# Designing a minibinder against a Nostoc ribbon-helix-helix protein

The target was a ribbon-helix-helix domain-containing protein from Nostoc.

Target sequence: MINLQTIDPLALPSVSLHKRSHLPKTACIYFAIDSQGVIQYIGRTVNLQERWLKHHRYKQLAQSKDVRIAYLSIEPDFLPEVELALIEWFNPRLNQTEVIADKKRISLYLDEALKSDLERLAKIRKRSLSNLIEVLCEEELERARNNGELKDA

Starting binder sequence: MSKNEKFLKEFLEAKSVEEILEIIEKYGFEREGGIFMLKSSNEKELKDLAKKLKKAYKKYKKEKPEIKFKMMIRFFSKKKKYLLLLLFKN

A model of the two together, with the target as the first chain:
Amino acid sequence: MINLQTIDPLALPSVSLHKRSHLPKTACIYFAIDSQGVIQYIGRTVNLQERWLKHHRYKQLAQSKDVRIAYLSIEPDFLPEVELALIEWFNPRLNQTEVIADKKRISLYLDEALKSDLERLAKIRKRSLSNLIEVLCEEELERARNNGELKDA
Amino acid sequence: MSKNEKFLKEFLEAKSVEEILEIIEKYGFEREGGIFMLKSSNEKELKDLAKKLKKAYKKYKKEKPEIKFKMMIRFFSKKKKYLLLLLFKN
């Protein structure tokens, strides 16, 4: 019986998560792969090393032993479309979290007076605090796109 | 027989997934892990190959249903650069 493990992304060049400073500065698709060979997350970057300095999934992945970051060099212009195709094909657990949730949770430390004022404003506008903050952030991003500050909008 | 016609004929005659992978590499796809890529500056040629390979895949599955696998075939076009991507699984 022939094993299709030769299709395994583990054959890609890879570096241990804990040694992520050794990742190349190349444009690529990257794969976070656990010790059982299961792809947990797929992403794209124009600079792999820089991406993993502040990666939003680092804490979740670091809880697992022996996670590796594998990478596939791809012409930058193809990165978004190839990433989507690979996510569709492999359906990694942590990419599902981004799609299913459609919203990510963040935690903020706010000055007490600012928090209190936002809570009052939320009540006046008949919105939850969370929804008010989301709307304010969306409005600011739209302004930044319209004035050219955020260019790829 | 053209290079593409020979490739597609060998694909249809393959007796296992491993043979299919070997035939794909022999044709000229670059393999990295479980990912097969073919780059070209010729849009028409690569797009035609993608279309014919998709048809060959469907025919193969009909003729040899005992050979279990899935193949994804994706063509990408950007700034006069073209990429054909193949992925496989059980």
């Amino acid at each position: 019986m022939i094993n299709l493990q030769t299709i395994d992304p583990l054959a890609l060049p890879s570096v241990s998560l804990h040694k992520r400073s050794h990742l190349p500065k190349t444009a690529c698709i990257y794969f976070a792969i656990d010790s059982q060979g299961v792809i947990q997350y797929i992403g794209r970057t124009v600079n792999l090393q820089e991406r993993w300095l502040k990666h939003h999934r680092y804490k979740q992945l670091a809880q697992s032993k022996d996670v590796r970051i594998a990478y596939l060099s791809i012409e930058p212009d193809f990165l978004p479309e190839v990433e989507l195709a690979l996510i569709e094909w492999f359906n990694p657990r942590l990419n599902q979290t981004e799609v299913i949730a459609d919203k990510k949770r963040i935690s903020l430390y706010l000055d007490e007076a600012l928090k209190s004022d936002l809570e009052r404003l939320a009540k006046i506008r008949k919105r939850s605090l969370s929804n008010l903050i989301e709307v304010l952030c969306e409005e600011e991003l739209e302004r930044a796109r319209n004035n050219g500050e955020l260019k790829d909008a | 027989m053209s290079k593409n016609e020979k490739f597609l004929k060998e694909f249809l005659e393959a007796k296992s997934v491993e043979e299919i992978l070997e035939i794909i590499e022999k044709y000229g796809f670059e393999r990295e892990g479980g990912i097969f890529m073919l780059k070209s500056s010729n849009e028409k040629e690569l797009k035609d190959l993608a279309k014919k390979l998709k048809k060959a895949y469907k025919k193969y599955k009909k003729e040899k249903p005992e050979i279990k696998f899935k193949m994804m075939i994706r063509f990408f076009s950007k700034k006069k650069k073209y990429l054909l991507l193949l992925l496989f699984k059980n």

All structures and outcomes described here were computed rather than measured, and real binding may differ from these predictions.

## The binder's sheet and adjoining loop

Trial 1 combined p.Val17Ala, p.Phe76Leu and p.Lys81Ser, and scored far below the starting design, which remained the baseline. In the binder's second strand, Phe76 had lain against target Phe78, Glu81 and Val82, whereas the smaller leucine reached only Phe78. Binder Lys81, in the third strand, had touched target Phe78 and formed a salt bridge with target Glu75; serine did neither. Binder position 17, in the second helix, had no lasting target contact in either form. The binder also shifted on the target. Shortening two interface side chains probably mattered, although their effects could not be separated.

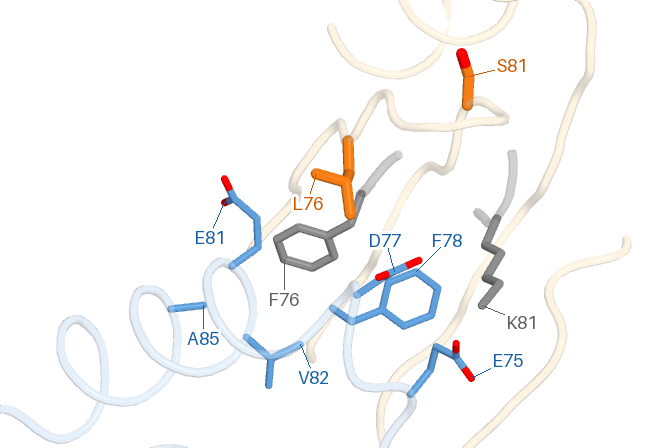
The p.Phe76Leu and p.Lys81Ser sites, with old side chains in gray, new ones in orange, and target Glu75, Asp77, Phe78, Glu81, Val82 and Ala85 in blue. These views use one predicted model apiece and draw its polar contacts as dashes; some don't hold up in repeat predictions, and the text doesn't count them.

In trial 2, p.Arg31Met was predicted to be tolerated, scoring about level with the baseline, and was not kept. Neither side chain at this binder loop position engaged the target consistently, which may explain why removing the charge made little difference.

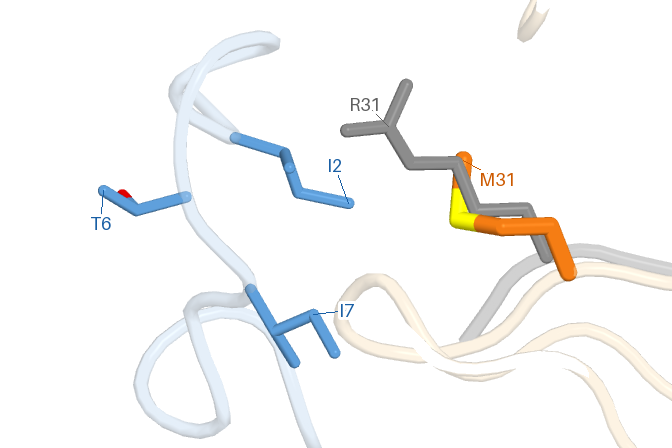
The p.Arg31Met site with target Ile2, Thr6 and Ile7.

Trial 3 introduced p.Gly34Val, p.Tyr82Ile and p.Leu85Tyr, a set that was predicted to be severely damaging and was discarded. The binder's loop residue Gly34 had only grazed target Asp8, while its third-strand residues Tyr82 and Leu85 had brushed target Phe78 and Val82, respectively. The variant could not be placed reliably on the target, so there were no new contacts to explain the result.

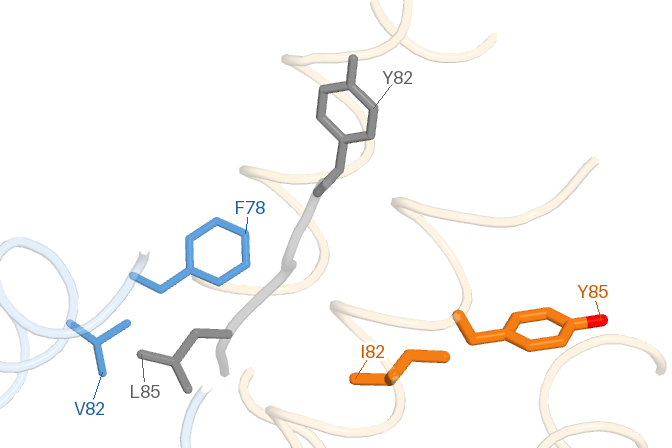
The p.Tyr82Ile and p.Leu85Tyr sites with target Phe78 and Val82, the variant overlaid on the earlier design's pose.

## Target Trp89 and the N-terminal strand

Trial 4 paired p.Phe29Tyr with p.Lys70Glu and scored above the baseline, so both were carried forward. In the binder's second strand, Glu70 rested against target Trp89, which lysine had scarcely reached. Binder loop position 29 had no persistent contact before or after. The binder repositioned, giving up contacts with target Leu72, while its Ile35 gained a backbone hydrogen bond to target Ile7 and packing against target Ile7 and Pro9. Better pairing between the binder's first strand and the target's N-terminal strand was a plausible cause, but neither mutation could be credited alone.

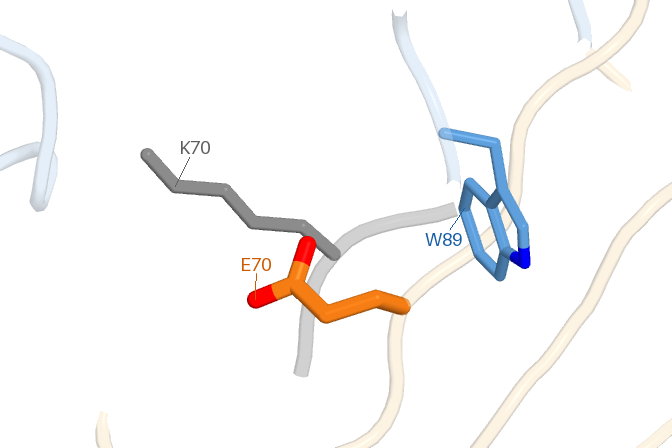
The p.Lys70Glu site with target Trp89, the old binder overlaid on the new pose.

The single mutation of trial 5, p.Lys39Phe, was predicted to be advantageous and joined the baseline. This first-strand binder residue kept its backbone hydrogen bond to target Asn3 and added packing against target Phe78. Elsewhere, binder Ile35 reached target Leu86, and binder Leu87 reached target Phe90. The gain could have come from the added nonpolar contact or from removing the lysine; this trial did not distinguish them.

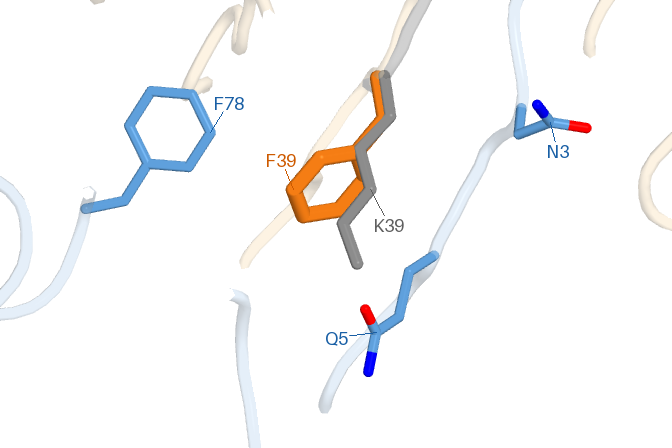
The p.Lys39Phe site with target Asn3, Gln5 and Phe78.

With p.Leu12Lys and p.Leu87Arg, trial 6 scored far below the baseline, and neither was retained. Leu12, in the binder's first helix, had packed against target Ile2, which lysine hardly touched. In the third strand, binder Leu87 had met target Trp89 and Phe90, but arginine kept only Trp89. Binder Ile35 also lost its packing against target Ile7, Pro9 and Leu86. Both mutations put a charge beside hydrophobic target residues, a likely mismatch because burying a charge strips it of water.

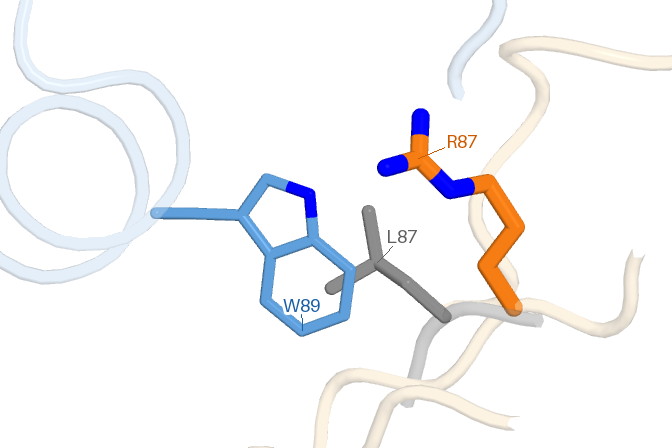
The p.Leu87Arg site with target Trp89, the old binder superimposed on the new pose.

Trial 7 made p.Phe39Glu, which was predicted to be tolerated, with no clear change; the baseline kept phenylalanine. Glutamate preserved the backbone hydrogen bond to target Asn3 but lost the packing against target Phe78. That aromatic contact therefore appeared dispensable, and the gain in trial 5 may have owed more to removing lysine than to adding a ring.

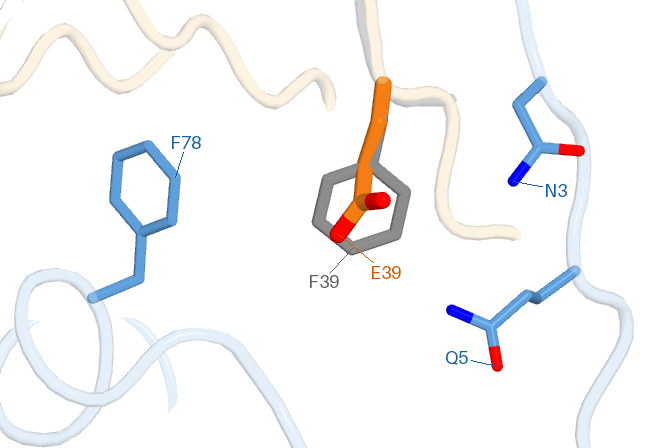
The p.Phe39Glu site with target Asn3, Gln5 and Phe78.

In trial 8, p.Met37Ile scored below the baseline and was set aside. Met37, in the binder's first strand, had made a backbone hydrogen bond to target Gln5 and touched target Ile7 and Ile74. Isoleucine kept all but the Ile74 contact. Neighbouring contacts were rearranged as well: binder Asn4 and Phe7 left target Leu4, while binder Leu8 gained it. Isoleucine branches close to the backbone, and that shape may have fitted here less well than flexible methionine.

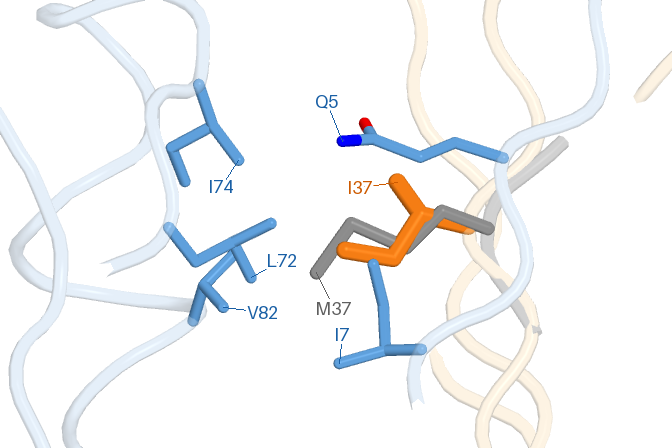
The p.Met37Ile site with target Gln5, Ile7, Leu72, Ile74 and Val82.

Trial 9, p.Met71Leu, was predicted to be damaging, so methionine stayed. This second-strand binder residue had only skimmed target Trp89, and leucine made no sustained contact. Binder Leu87 also lost its packing against target Phe90. Such a marginal direct contact explained little, and the effect may have been indirect, through the binder's own sheet.

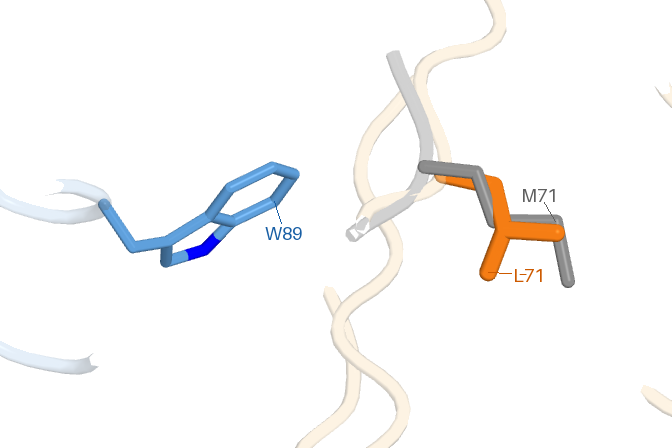
The p.Met71Leu site with target Trp89.

## The strand pairing and the surface around target Phe78

Trial 10 brought together p.Leu38Ser, p.Tyr82Asp and p.Phe88Leu; it scored far below the baseline and was dropped. Binder Leu38, in the first strand, had covered target Ile2 and Leu4. Serine instead formed hydrogen bonds with target Gln5, including one between backbones. The backbone bond to target Ile7 passed from binder Ile35 to Phe36, suggesting that the paired strands had slipped out of register. Binder positions 82 and 88, in the third strand, remained at the fringe of target Phe78 and Trp89, respectively. Loss of the hydrophobic anchor at binder position 38 was a reasonable explanation, though the other mutations might have disturbed the fold.

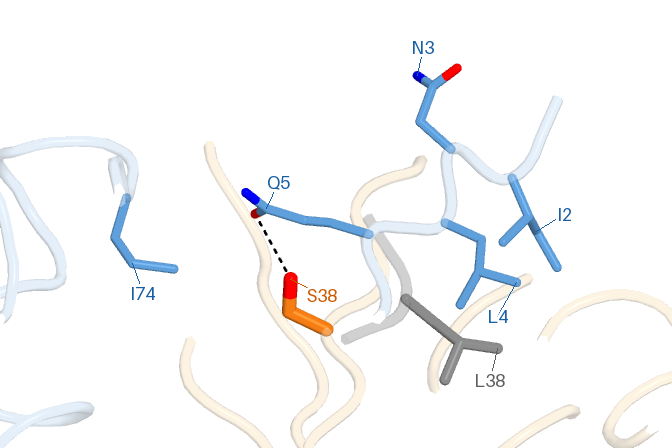
The p.Leu38Ser site with target Ile2, Asn3, Leu4, Gln5 and Ile74.

Together, p.Phe36Met, p.Ser77Asp and p.Lys81Met were predicted to be highly damaging in trial 11, and the baseline stood. In the first strand, binder position 36 traded contact with target Thr6 for Leu4. In the second, binder position 77 lost a faint contact with target Phe78. Binder Met81 still lay against that ring but could not replace the salt bridge to target Glu75. Removing a positive charge and adding a negative one probably suited this acidic region poorly. As in trial 1, however, the loss of binder Lys81 was not tested alone.

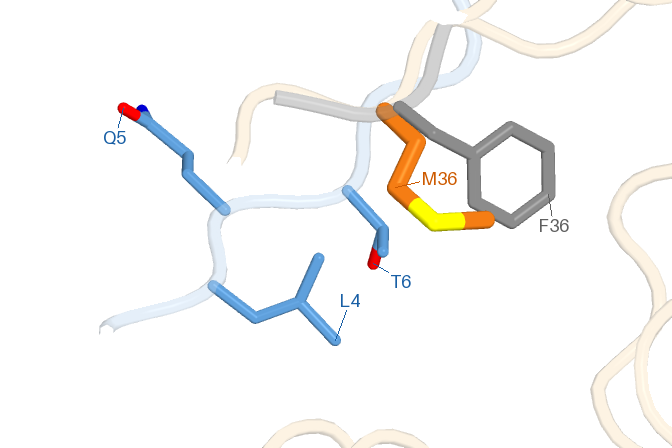
The p.Phe36Met site with target Leu4, Gln5 and Thr6.

Trial 12 comprised p.Phe36Tyr, p.Leu38Arg and p.Phe76Trp, and scored below the baseline, which was kept. The larger ring of binder Trp76 retained target Phe78 and Glu81 and extended to Val82 and Ala85. However, binder Tyr36 and Arg38 lost the contacts their predecessors had made with target Ile2, Leu4 and Thr6. The binder shifted, and its first helix also lost packing against target Ile2 and Leu4. Wider coverage of the target helix apparently did not offset these losses, and the value of tryptophan alone remained unknown.

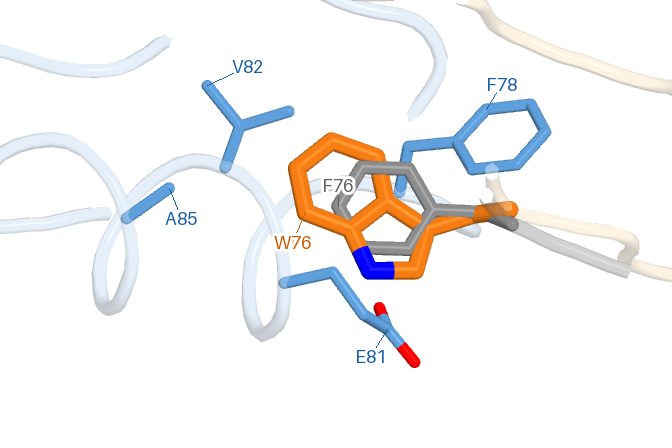
The p.Phe76Trp site with target Phe78, Glu81, Val82 and Ala85, the old binder overlaid on the new pose.

## Target Ile7 and the helical face

In trial 13, p.Gly34Val, p.Met37Leu and p.Lys89Arg were jointly predicted to be advantageous, and all entered the baseline. Binder Arg89, in the third strand, kept the packing against target Trp89 and added a hydrogen bond to its backbone, a role suited to arginine's several donor groups. Binder Val34 only brushed target Ile7 and Asp8. Elsewhere, binder Asn4 gained a hydrogen bond to target Thr6, binder Leu8 met target Leu4, and binder Arg31 formed a salt bridge with target Asp8.

Binder Leu37 kept the backbone bond to target Gln5 and the packing against Ile7 but lost Ile74, just as isoleucine had. Contact with target Ile74 was thus not required for a better design. Likewise, p.Gly34Val, present in trial 3, was compatible with improvement here. No variant isolated the source of the gain.

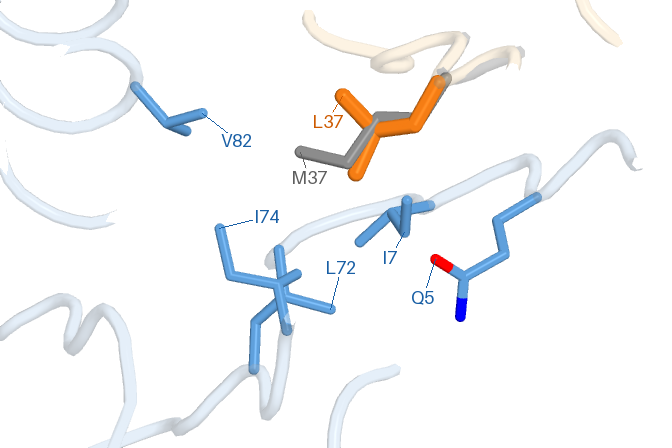
The p.Met37Leu site with target Gln5, Ile7, Leu72, Ile74 and Val82.

Trial 14, p.Glu70Met, scored about the same as the baseline, and glutamate was retained. Both side chains leaned against target Trp89. This suggested that the contact relied on their carbon chains lying against the ring and did not require a negative charge.

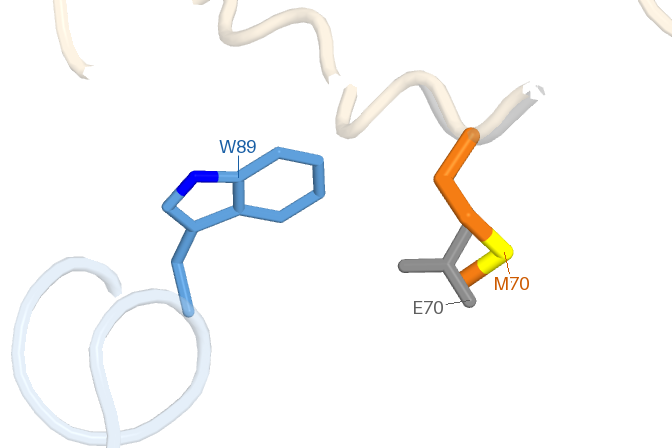
The p.Glu70Met site with target Trp89.

In trial 15, p.Leu83Gly was predicted to be severely damaging and was rejected. Leu83, in the binder's third strand, had packed against target Phe78, which glycine could hardly reach. The binder's first helix also lost contacts with target Ile2, Leu4 and Thr6. Because this mutation stood alone, the large drop could be assigned to it. Glycine removes a hydrophobic side chain and tends to destabilize strands, so both the interface and the supporting sheet may have suffered.

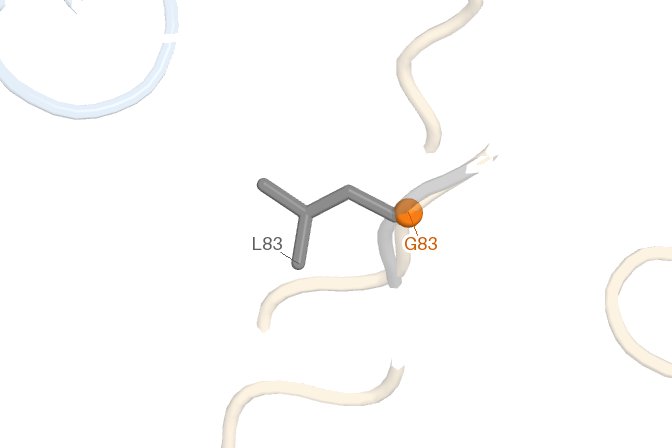
The p.Leu83Gly site, with the old binder overlaid on the new pose and no target residue near enough to be drawn.

Trial 16 combined p.Val34Pro, p.Ile35Pro and p.Phe88Met, and scored far below the baseline, leaving it unchanged. Binder Ile35 had made a backbone hydrogen bond to target Ile7 while nestling among target Ile7, Pro9, Phe31, Leu86 and Phe90. Proline there made only glancing contacts with target Thr6, Ile7 and Asp8. Binder positions 34 and 88 stayed peripheral. Proline lacks a backbone amide hydrogen and fits poorly into strands, so disruption at binder position 35 was the likeliest cause, though it was not isolated.

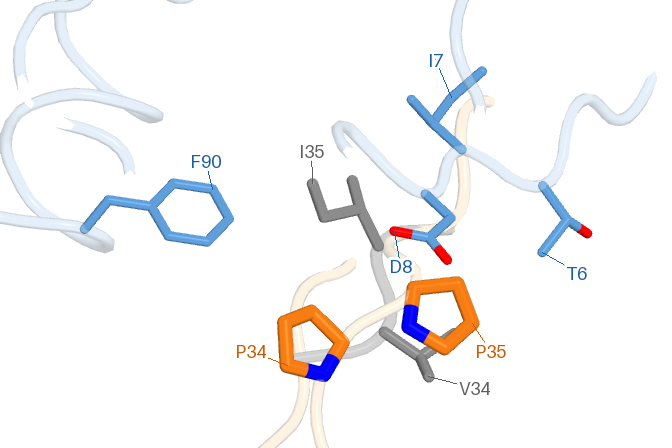
The p.Ile35Pro and p.Val34Pro sites with target Thr6, Ile7, Asp8 and Phe90, the old binder superimposed on the new pose.

## The whole interface

The best design was the baseline established in trial 13, carrying p.Phe29Tyr, p.Gly34Val, p.Met37Leu, p.Lys39Phe, p.Lys70Glu and p.Lys89Arg. It scored far above the starting design, and its interface was predicted with confidence.

Final binder sequence: MSKNEKFLKEFLEAKSVEEILEIIEKYGYEREGVIFLLFSSNEKELKDLAKKLKKAYKKYKKEKPEIKFEMMIRFFSKKKKYLLLLLFRN

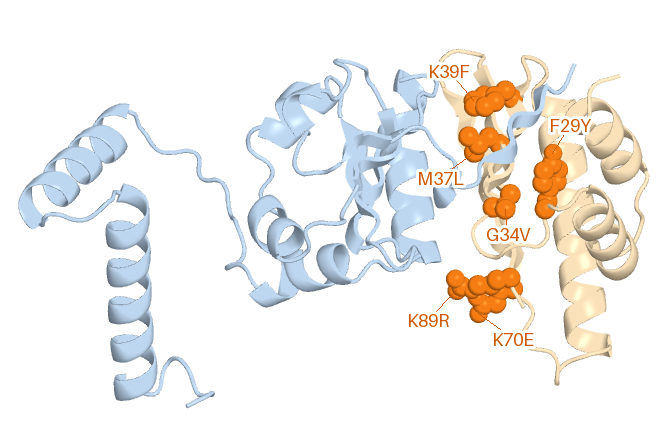
The whole final complex, with the target in pale blue, the binder in pale orange and side chains that differ from the start as orange spheres.

The predictions favored a binder that paired with the target's N-terminal strand while covering the neighbouring helix. Binder positions 35, 37 and 39 supplied backbone hydrogen bonds to target Ile7, Gln5 and Asn3. Hydrophobic side chains accompanied this pairing: binder Ile35 in a nonpolar pocket, methionine or leucine at binder position 37, and binder Leu8, Leu12, Phe36 and Leu38 around target Ile2 and Leu4. Binder position 39 accepted either phenylalanine or glutamate.

Along the helix, the favored design placed binder Phe76 and Leu83 against target Phe78, and binder Met72, Leu87 and Arg89 against target Trp89, where glutamate or methionine served at binder position 70. Positive residues on the binder (Arg31, Arg74, Lys78, Lys79 and Lys81) met acidic target side chains.

Single mutations argued against glycine at binder position 83, isoleucine at 37 and leucine at 71. With less certainty about individual causes, the predictions also disfavored proline at the start of the pairing strand, polar or charged replacements for binder Leu12, Leu38 and Leu87, and loss of the salt bridge from binder Lys81 to target Glu75.